Q: The target is a DUF1491 family protein: MRLKSAIWVSAYLRRLQGEGIFAAVRRRGAEEAGAVFVKVALLNGTAALFVPAPQTIYDDAKPSDRAFVATGAAPVEEKAVEARLRREVDFDPDAWIVEIEDPKGRHLLDLAKV

The starting minibinder is: MTPQEELNFDKALRVFQRLFDLLLLGGQMTEEEFMQALRDFIEYNGFDYERMLAEFLESIAERKAAQ

Here is the predicted structure of the unmutated complex.
């Protein structure tokens, strides 16, 4: 019932494109079940990072949806986001990275409550 | 390339231009690691590797000259 990661990412990129939001797959992960990380670069030297929500707080999403948690309350230096992403990929080589470039910080993700 | 493909090419190139400054010049990634990431990105998105690499290197030279 849950979408393969590759299909979810493709559909997500189509949704972003429909809103005029630029995004690209920065790193391809495992097609079936790779975790998806989303970076939003605000093009002012800062970025926000969204990571997969733990399954235990995934109570508003449909089975085919993915929920995310922001790593901080506000965007941080883009360099710090990249260092975090490097650690995530070193730990999980199956991970996907989607990069959004949007000065308004838009992302269209379903955010889980913390 | 179609106009949409050309636009996507330019935007994708911009992503790697920003990463060059942050990761390679910032010392967080070796040249080999960076070039492998760039190759993987190009292949996934179906861009011409030689063209994108050439335009990437040209953009780096232009940015250095503007400093």
């Amino acid at each position: 019932m849950r979408l393969k990661s590759a299909i979810w990412v493709s559909a997500y990129l189509r949704r972003l494109q429909g809103e005029g939001i630029f995004a690209a797959v920065r790193r391809r992960g495992a097609e079936e079940a790779g975790a998806v990380f989303v970076k939003v670069a605000l093009l002012n030297g800062t970025a926000a990072l969204f990571v997969p929500a733990p399954q235990t707080i995934y109570d508003d999403a449909k089975p085919s949806d993915r929920a995310f948690v922001a790593t901080g309350a506000a965007p941080v230096e883009e360099k710090a986001v990249e260092a975090r992403l490097r650690r995530e990929v070193d730990f999980d080589p199956d991970a996907w990275i989607v990069e959004i470039e949007d000065p308004k910080g838009r992302h269209l993700l379903d955010l889980a409550k913390v | 390339m179609t106009p949409q493909e050309e636009l996507n090419f330019d935007k994708a190139l911009r992503v790697f231009q920003r990463l060059f400054d942050l990761l390679l010049l910032g010392g967080q990634m070796t040249e080999e690691e960076f070039m492998q990431a760039l190759r993987d990105f190009i292949e996934y998105n179906g861009f011409d590797y030689e063209r994108m690499l050439a335009e990437f290197l040209e953009s780096i030279a232009e940015r250095k000259a503007a400093q």

All structures and binding outcomes here are computed predictions, not measurements.

Tell me whether L23M affects how the binder binds the target.

A: It doesn't appear to: predicted binding is about the same, so the starting design remains the incumbent. L23, in the binder's first helix, rests against target E82. Methionine makes no lasting contact there, while binder V15 picks up one with target R26. The leucine's contact seems dispensable.

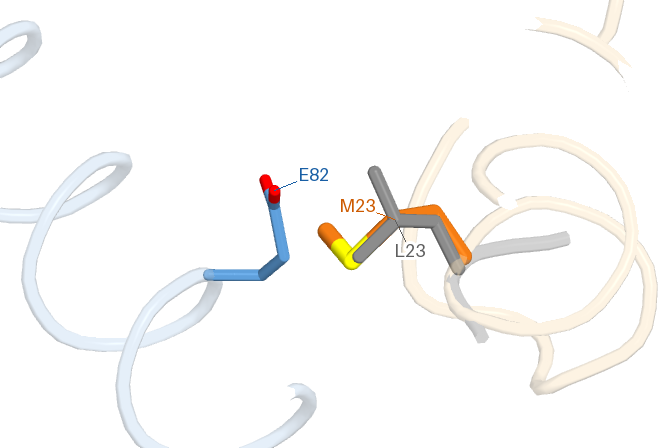
L23M is shown with target E82, with the old side chain gray, the new one orange and target residues blue. These views use one predicted model apiece and draw its polar contacts as dashes; the text follows the consensus of the predictions, so the two can differ.

Q: Does F16K+R18S+L22D make the binder stick better?

A: No, predicted binding worsens, and the incumbent stays. In the incumbent's first helix, R18 forms salt bridges with target E78, E99 and E101, L22 lies against target E78 and K79, and F16 grazes target R26. The variant has no reliable bound arrangement. Removing a positive charge and adding a negative one beside those glutamates is a plausible cause, though the mutations are not separated here.

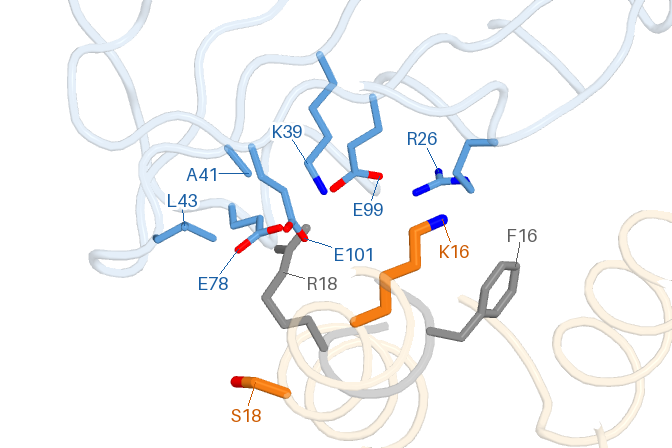
R18S and F16K are laid onto the earlier design's pose, with target residues including R26, E78, E99 and E101.

Q: Where does L22Y land relative to the incumbent?

A: On par in predicted binding, so it is not carried forward. Tyrosine keeps the leucine's contacts with target E78 and K79 and adds a hydrogen bond to E78, while binder V15 gains contact with target R26. There appears to be room for a ring, but an extra hydrogen bond need not bring a gain.

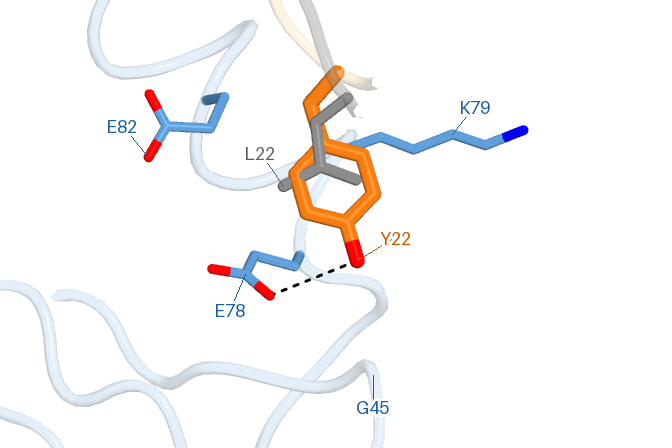
L22Y is shown with target G45, E78, K79 and E82.

Q: Tell me whether K11E+F16Y+L19E affects binding.

A: It seems to: modelled binding weakens, and the set is dropped. Beforehand, binder K11 leans on target F22, F16 skims target R26, and L19 sits against target R26 and E82. Afterwards, the binder cannot be placed with confidence. Two new glutamates in the first helix may be repelled by the target's acidic residues, but no single mutation can be blamed.

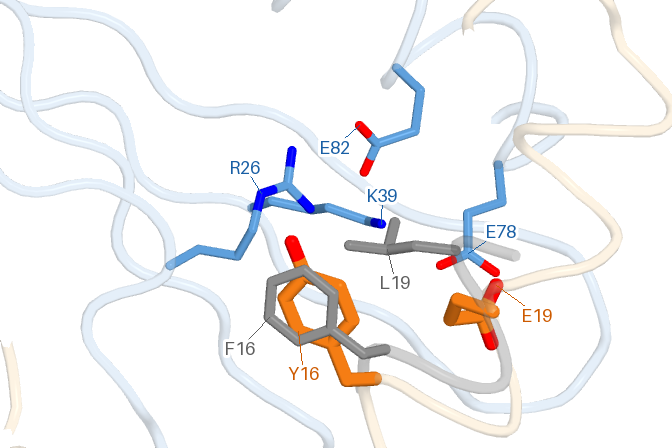
L19E and F16Y are laid onto the earlier design's pose beside target R26, K39, E78 and E82.

Q: Does R18Y give a tighter hold on the target?

A: No, binding is predicted to be worse, so R18 stays. The arginine touches target L43 and pairs with target E78, E99 and E101, despite the like charge of target K39 nearby. With tyrosine, no dependable complex emerges. A neutral ring cannot form those salt bridges, so this single mutation suggests that the acidic cluster needs a positive partner.

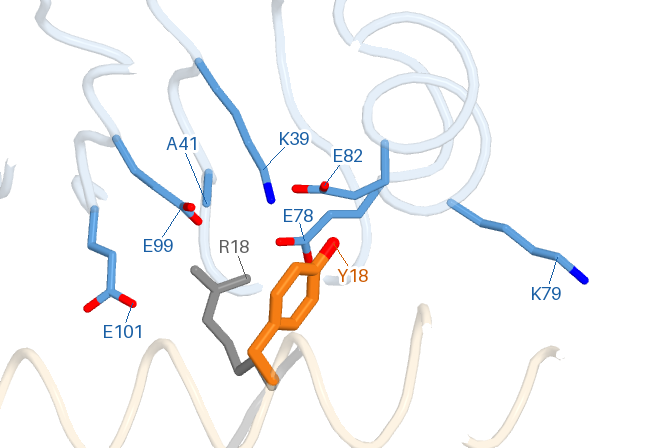
R18Y is laid onto the earlier design's pose, with target residues including K39, E78, E99 and E101.

Q: Where does K11M+A12I+L19H land?

A: Below the incumbent in predicted binding, so none of it is kept. In the first helix, K11 contacts target F22, A12 just brushes that ring, and L19 meets target R26 and E82. The variant's placement is too uncertain to read new contacts. Isoleucine might crowd F22, or histidine might fit poorly, but this round cannot tell.

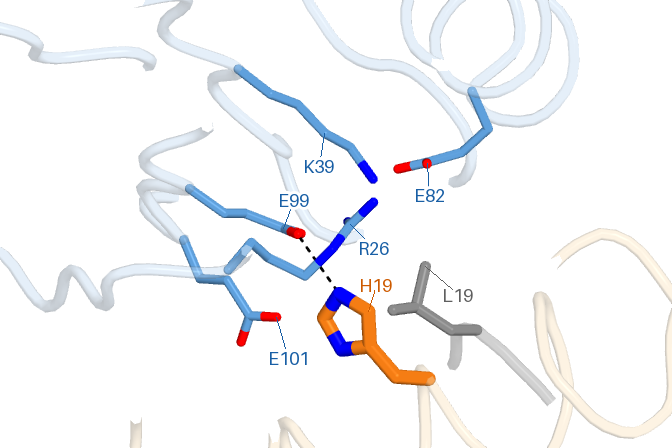
L19H is shown with target R26, K39, E82, E99 and E101.

Q: Tell me whether R14K changes binding.

A: It doesn't appear to in the predictions, and the incumbent stands. R14, in the first helix, makes a salt bridge with target E101. The shorter lysine keeps the charge but holds no steady contact. That bridge seems expendable, perhaps because binder R18 also pairs with E101.

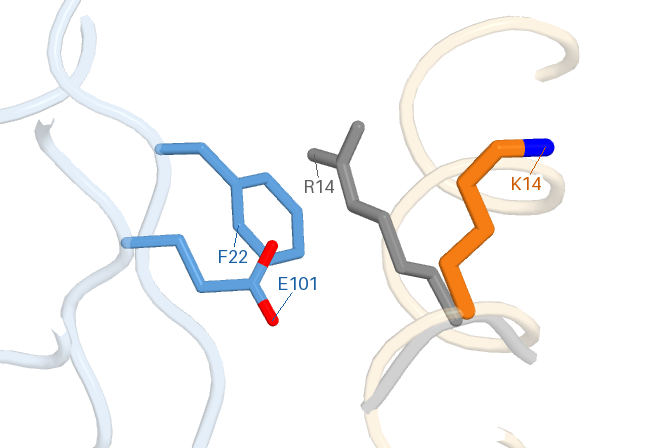
R14K is shown with target F22 and E101.

Q: Does Q4R+V15R+A54R make the binder stick better?

A: No, computed binding is worse, and the set is discarded. Binder Q4 only grazes target Q17, and A54, in the third helix, has no stable contact. Binder V15 lightly touches target F22, R26, E99 and E101. The variant has no trustworthy docked position. Arginine at 15 could clash with or repel R26 despite the neighboring glutamates, although its effect is not isolated.

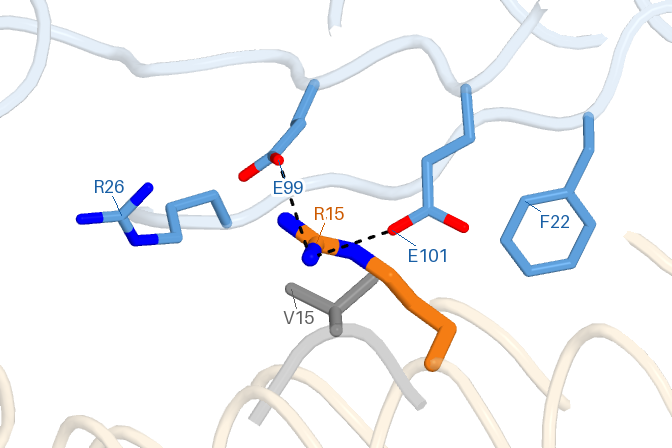
V15R is shown with target F22, R26, E99 and E101.

Q: How does L57E rank against the incumbent?

A: Level in predicted binding, so leucine stays. Neither side chain at this third-helix position has a steady contact with the target. Binder V15 gains contact with target F22, without evident benefit.

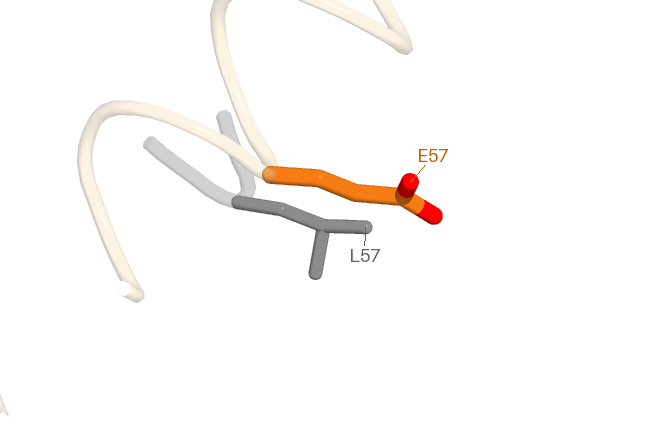
L57E is shown with no target residue close enough to draw.

Q: Tell me whether V15M affects binding.

A: It seems to: predicted binding improves greatly, and this variant becomes the incumbent. Where valine scarcely reaches target F22, R26, E99 and E101, methionine settles against them all, although binder F41 loses its contact with R26. The likely reason is that a long, flexible, uncharged side chain fills space that valine leaves open, fitting against both an aromatic ring and side chains of either charge.

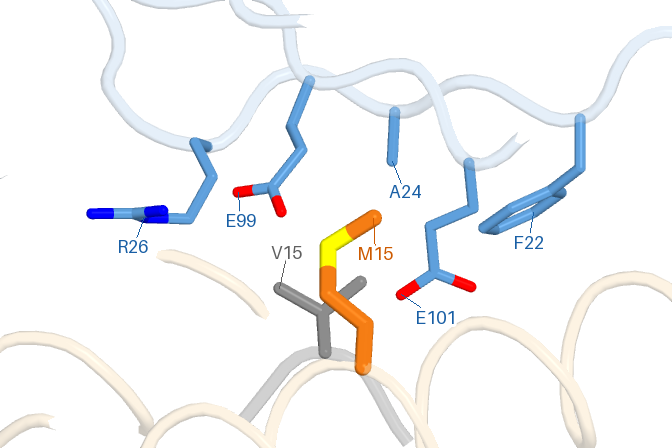
V15M is shown with target F22, A24, R26, E99 and E101.

Q: Does adding F16M+L19A+L23N strengthen binding?

A: Yes, modelled binding improves, and all three join M15 in the new incumbent. Binder F16 and L19 both press on target R26 beforehand, whereas M16 and A19 only brush it. N23 replaces the leucine's packing against target E82 with a hydrogen bond, a natural pairing of amide and carboxylate.

Elsewhere, binder N8, L22 and F41 gain contacts with target F22, E82 and R26 respectively, while binder R18 loses target L43. Less bulk near R26 may let the helices settle better, but the credit belongs to the set.

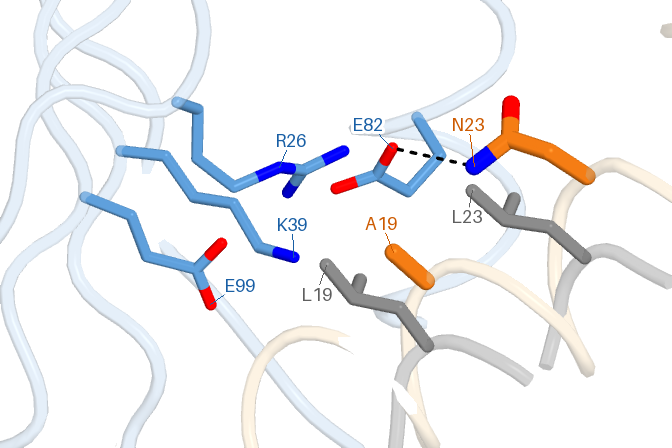
L19A and L23N are shown with target R26, K39, E82 and E99.

Q: Where does K11F land relative to that incumbent?

A: Far below it in predicted binding, so K11 is retained. Lysine lies against target F22, and phenylalanine touches target A23 and E101 as well. Binder R18 also regains target L43. However, binder N8 and M15 both lose F22, and binder N45 loses its packing against target V25. The rigid ring may win its own contacts by displacing more useful ones.

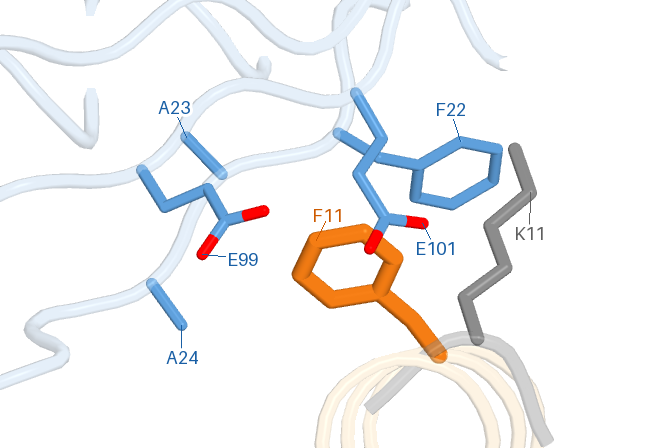
K11F is shown with target F22, A23, A24, E99 and E101.

Q: Tell me whether N45F affects binding.

A: It seems to: predicted binding weakens sharply, and the incumbent holds. N45, in the second helix, nestles against target A24 and V25 and hydrogen-bonds to the backbone of V25. The variant yields no convincing bound structure. Phenylalanine cannot make that bond and is probably too bulky so close to the target's strand.

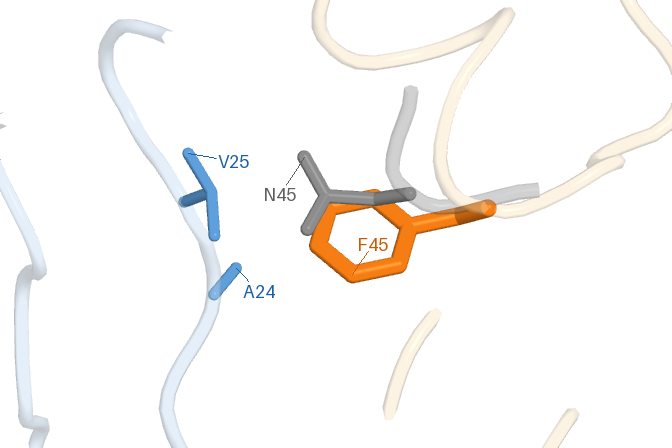
N45F is laid onto the earlier design's pose beside target A24 and V25.

Q: Does K11N make the binder stick better?

A: No, computed binding stays roughly where it is, and the incumbent keeps lysine. Asparagine contacts target F22 just as lysine does. Positive charge therefore seems unnecessary at binder position 11, which points to the ring's bulk or shape as the trouble with K11F.

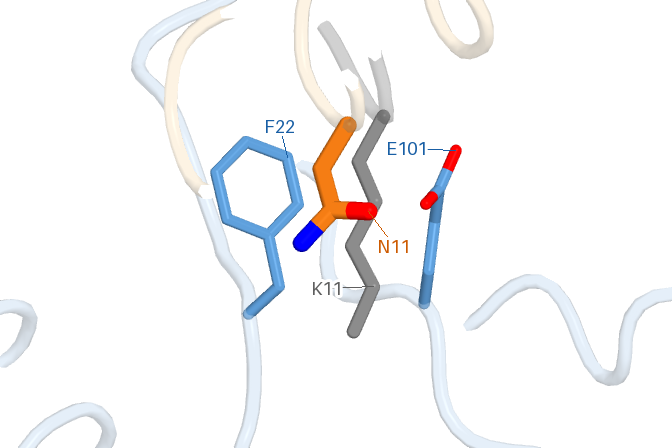
K11N is shown with target F22 and E101.

Q: Where does L22N land?

A: On par in the predictions, so leucine remains. Both side chains lie against target E78, K79 and E82. Together with L22Y, this suggests that the position accepts varied neutral residues. Negatively charged aspartate appears only in a losing set that also removes binder R18, so its own effect is unknown.

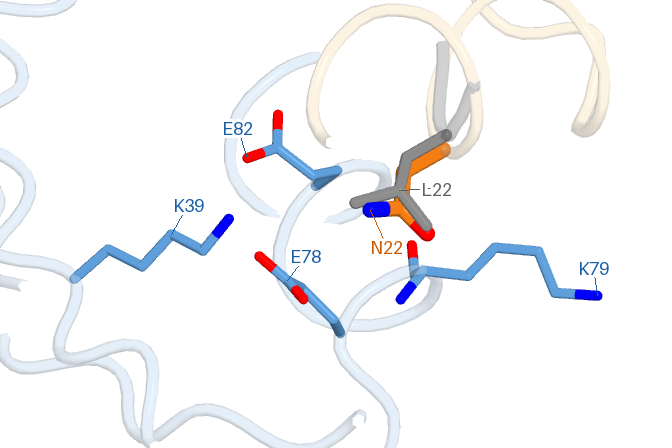
L22N is shown with target K39, E78, K79 and E82.

Q: Tell me whether F56M affects binding.

A: It seems to: predicted binding improves, and the variant becomes the incumbent. Neither phenylalanine nor methionine at this third-helix position holds a contact with the target, so the contacts do not explain the gain. An adjustment within the binder's own fold is one possibility.

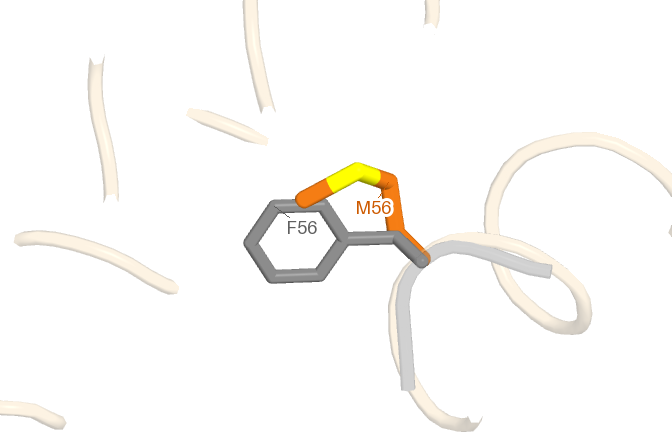
F56M is shown with no target residue close enough to draw.

Q: Which design is best overall?

A: The one carrying V15M+F16M+L19A+L23N+F56M. It is predicted to bind far better than the start, and its interface is modelled with confidence.

Its sequence is: MTPQEELNFDKALRMMQRAFDLNLLGGQMTEEEFMQALRDFIEYNGFDYERMLAEMLESIAERKAAQ

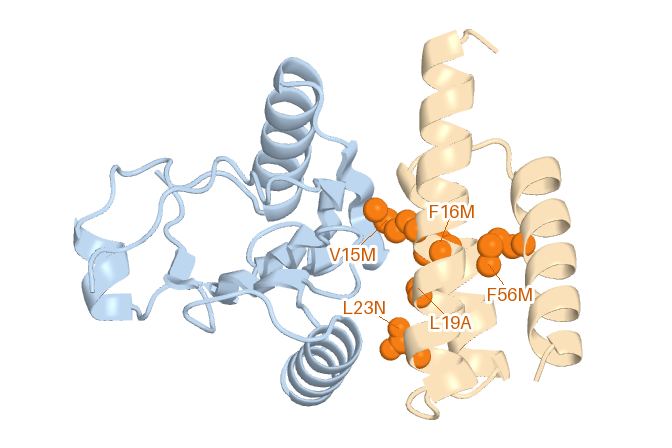
The final complex is shown with the target pale blue, the binder pale orange and side chains that differ from the start as orange spheres.

Q: What does this target want from a binder?

A: In the first helix, the predictions favor a long, flexible, uncharged side chain at 15, with methionine fitting against target F22, A24, R26, E99 and E101, and arginine at 18 to pair with target E78, E99 and E101. In the second helix, they favor a small polar residue at 45, where asparagine bonds to the backbone of target V25. They also favor M16, A19 and N23 as a group, combining less bulk near target R26 with a hydrogen bond to target E82, and M56 for reasons that remain unclear.

Binder F41 and Y44 provide aromatic packing across target A24, V25, R26, R28 and W96. Binder E33 pairs with target R86, while N8 and Q28 touch target F22 and A83 respectively. None of these binder positions is varied, so their importance is untested.

The predictions tolerate asparagine at 11, lysine at 14, and tyrosine or asparagine at 22. They disfavor the aromatic replacements at 11, 18 and 45. Less certainly, because the evidence comes from combined mutations, they also disfavor arginine at 15 and new acidic residues facing the target's glutamates.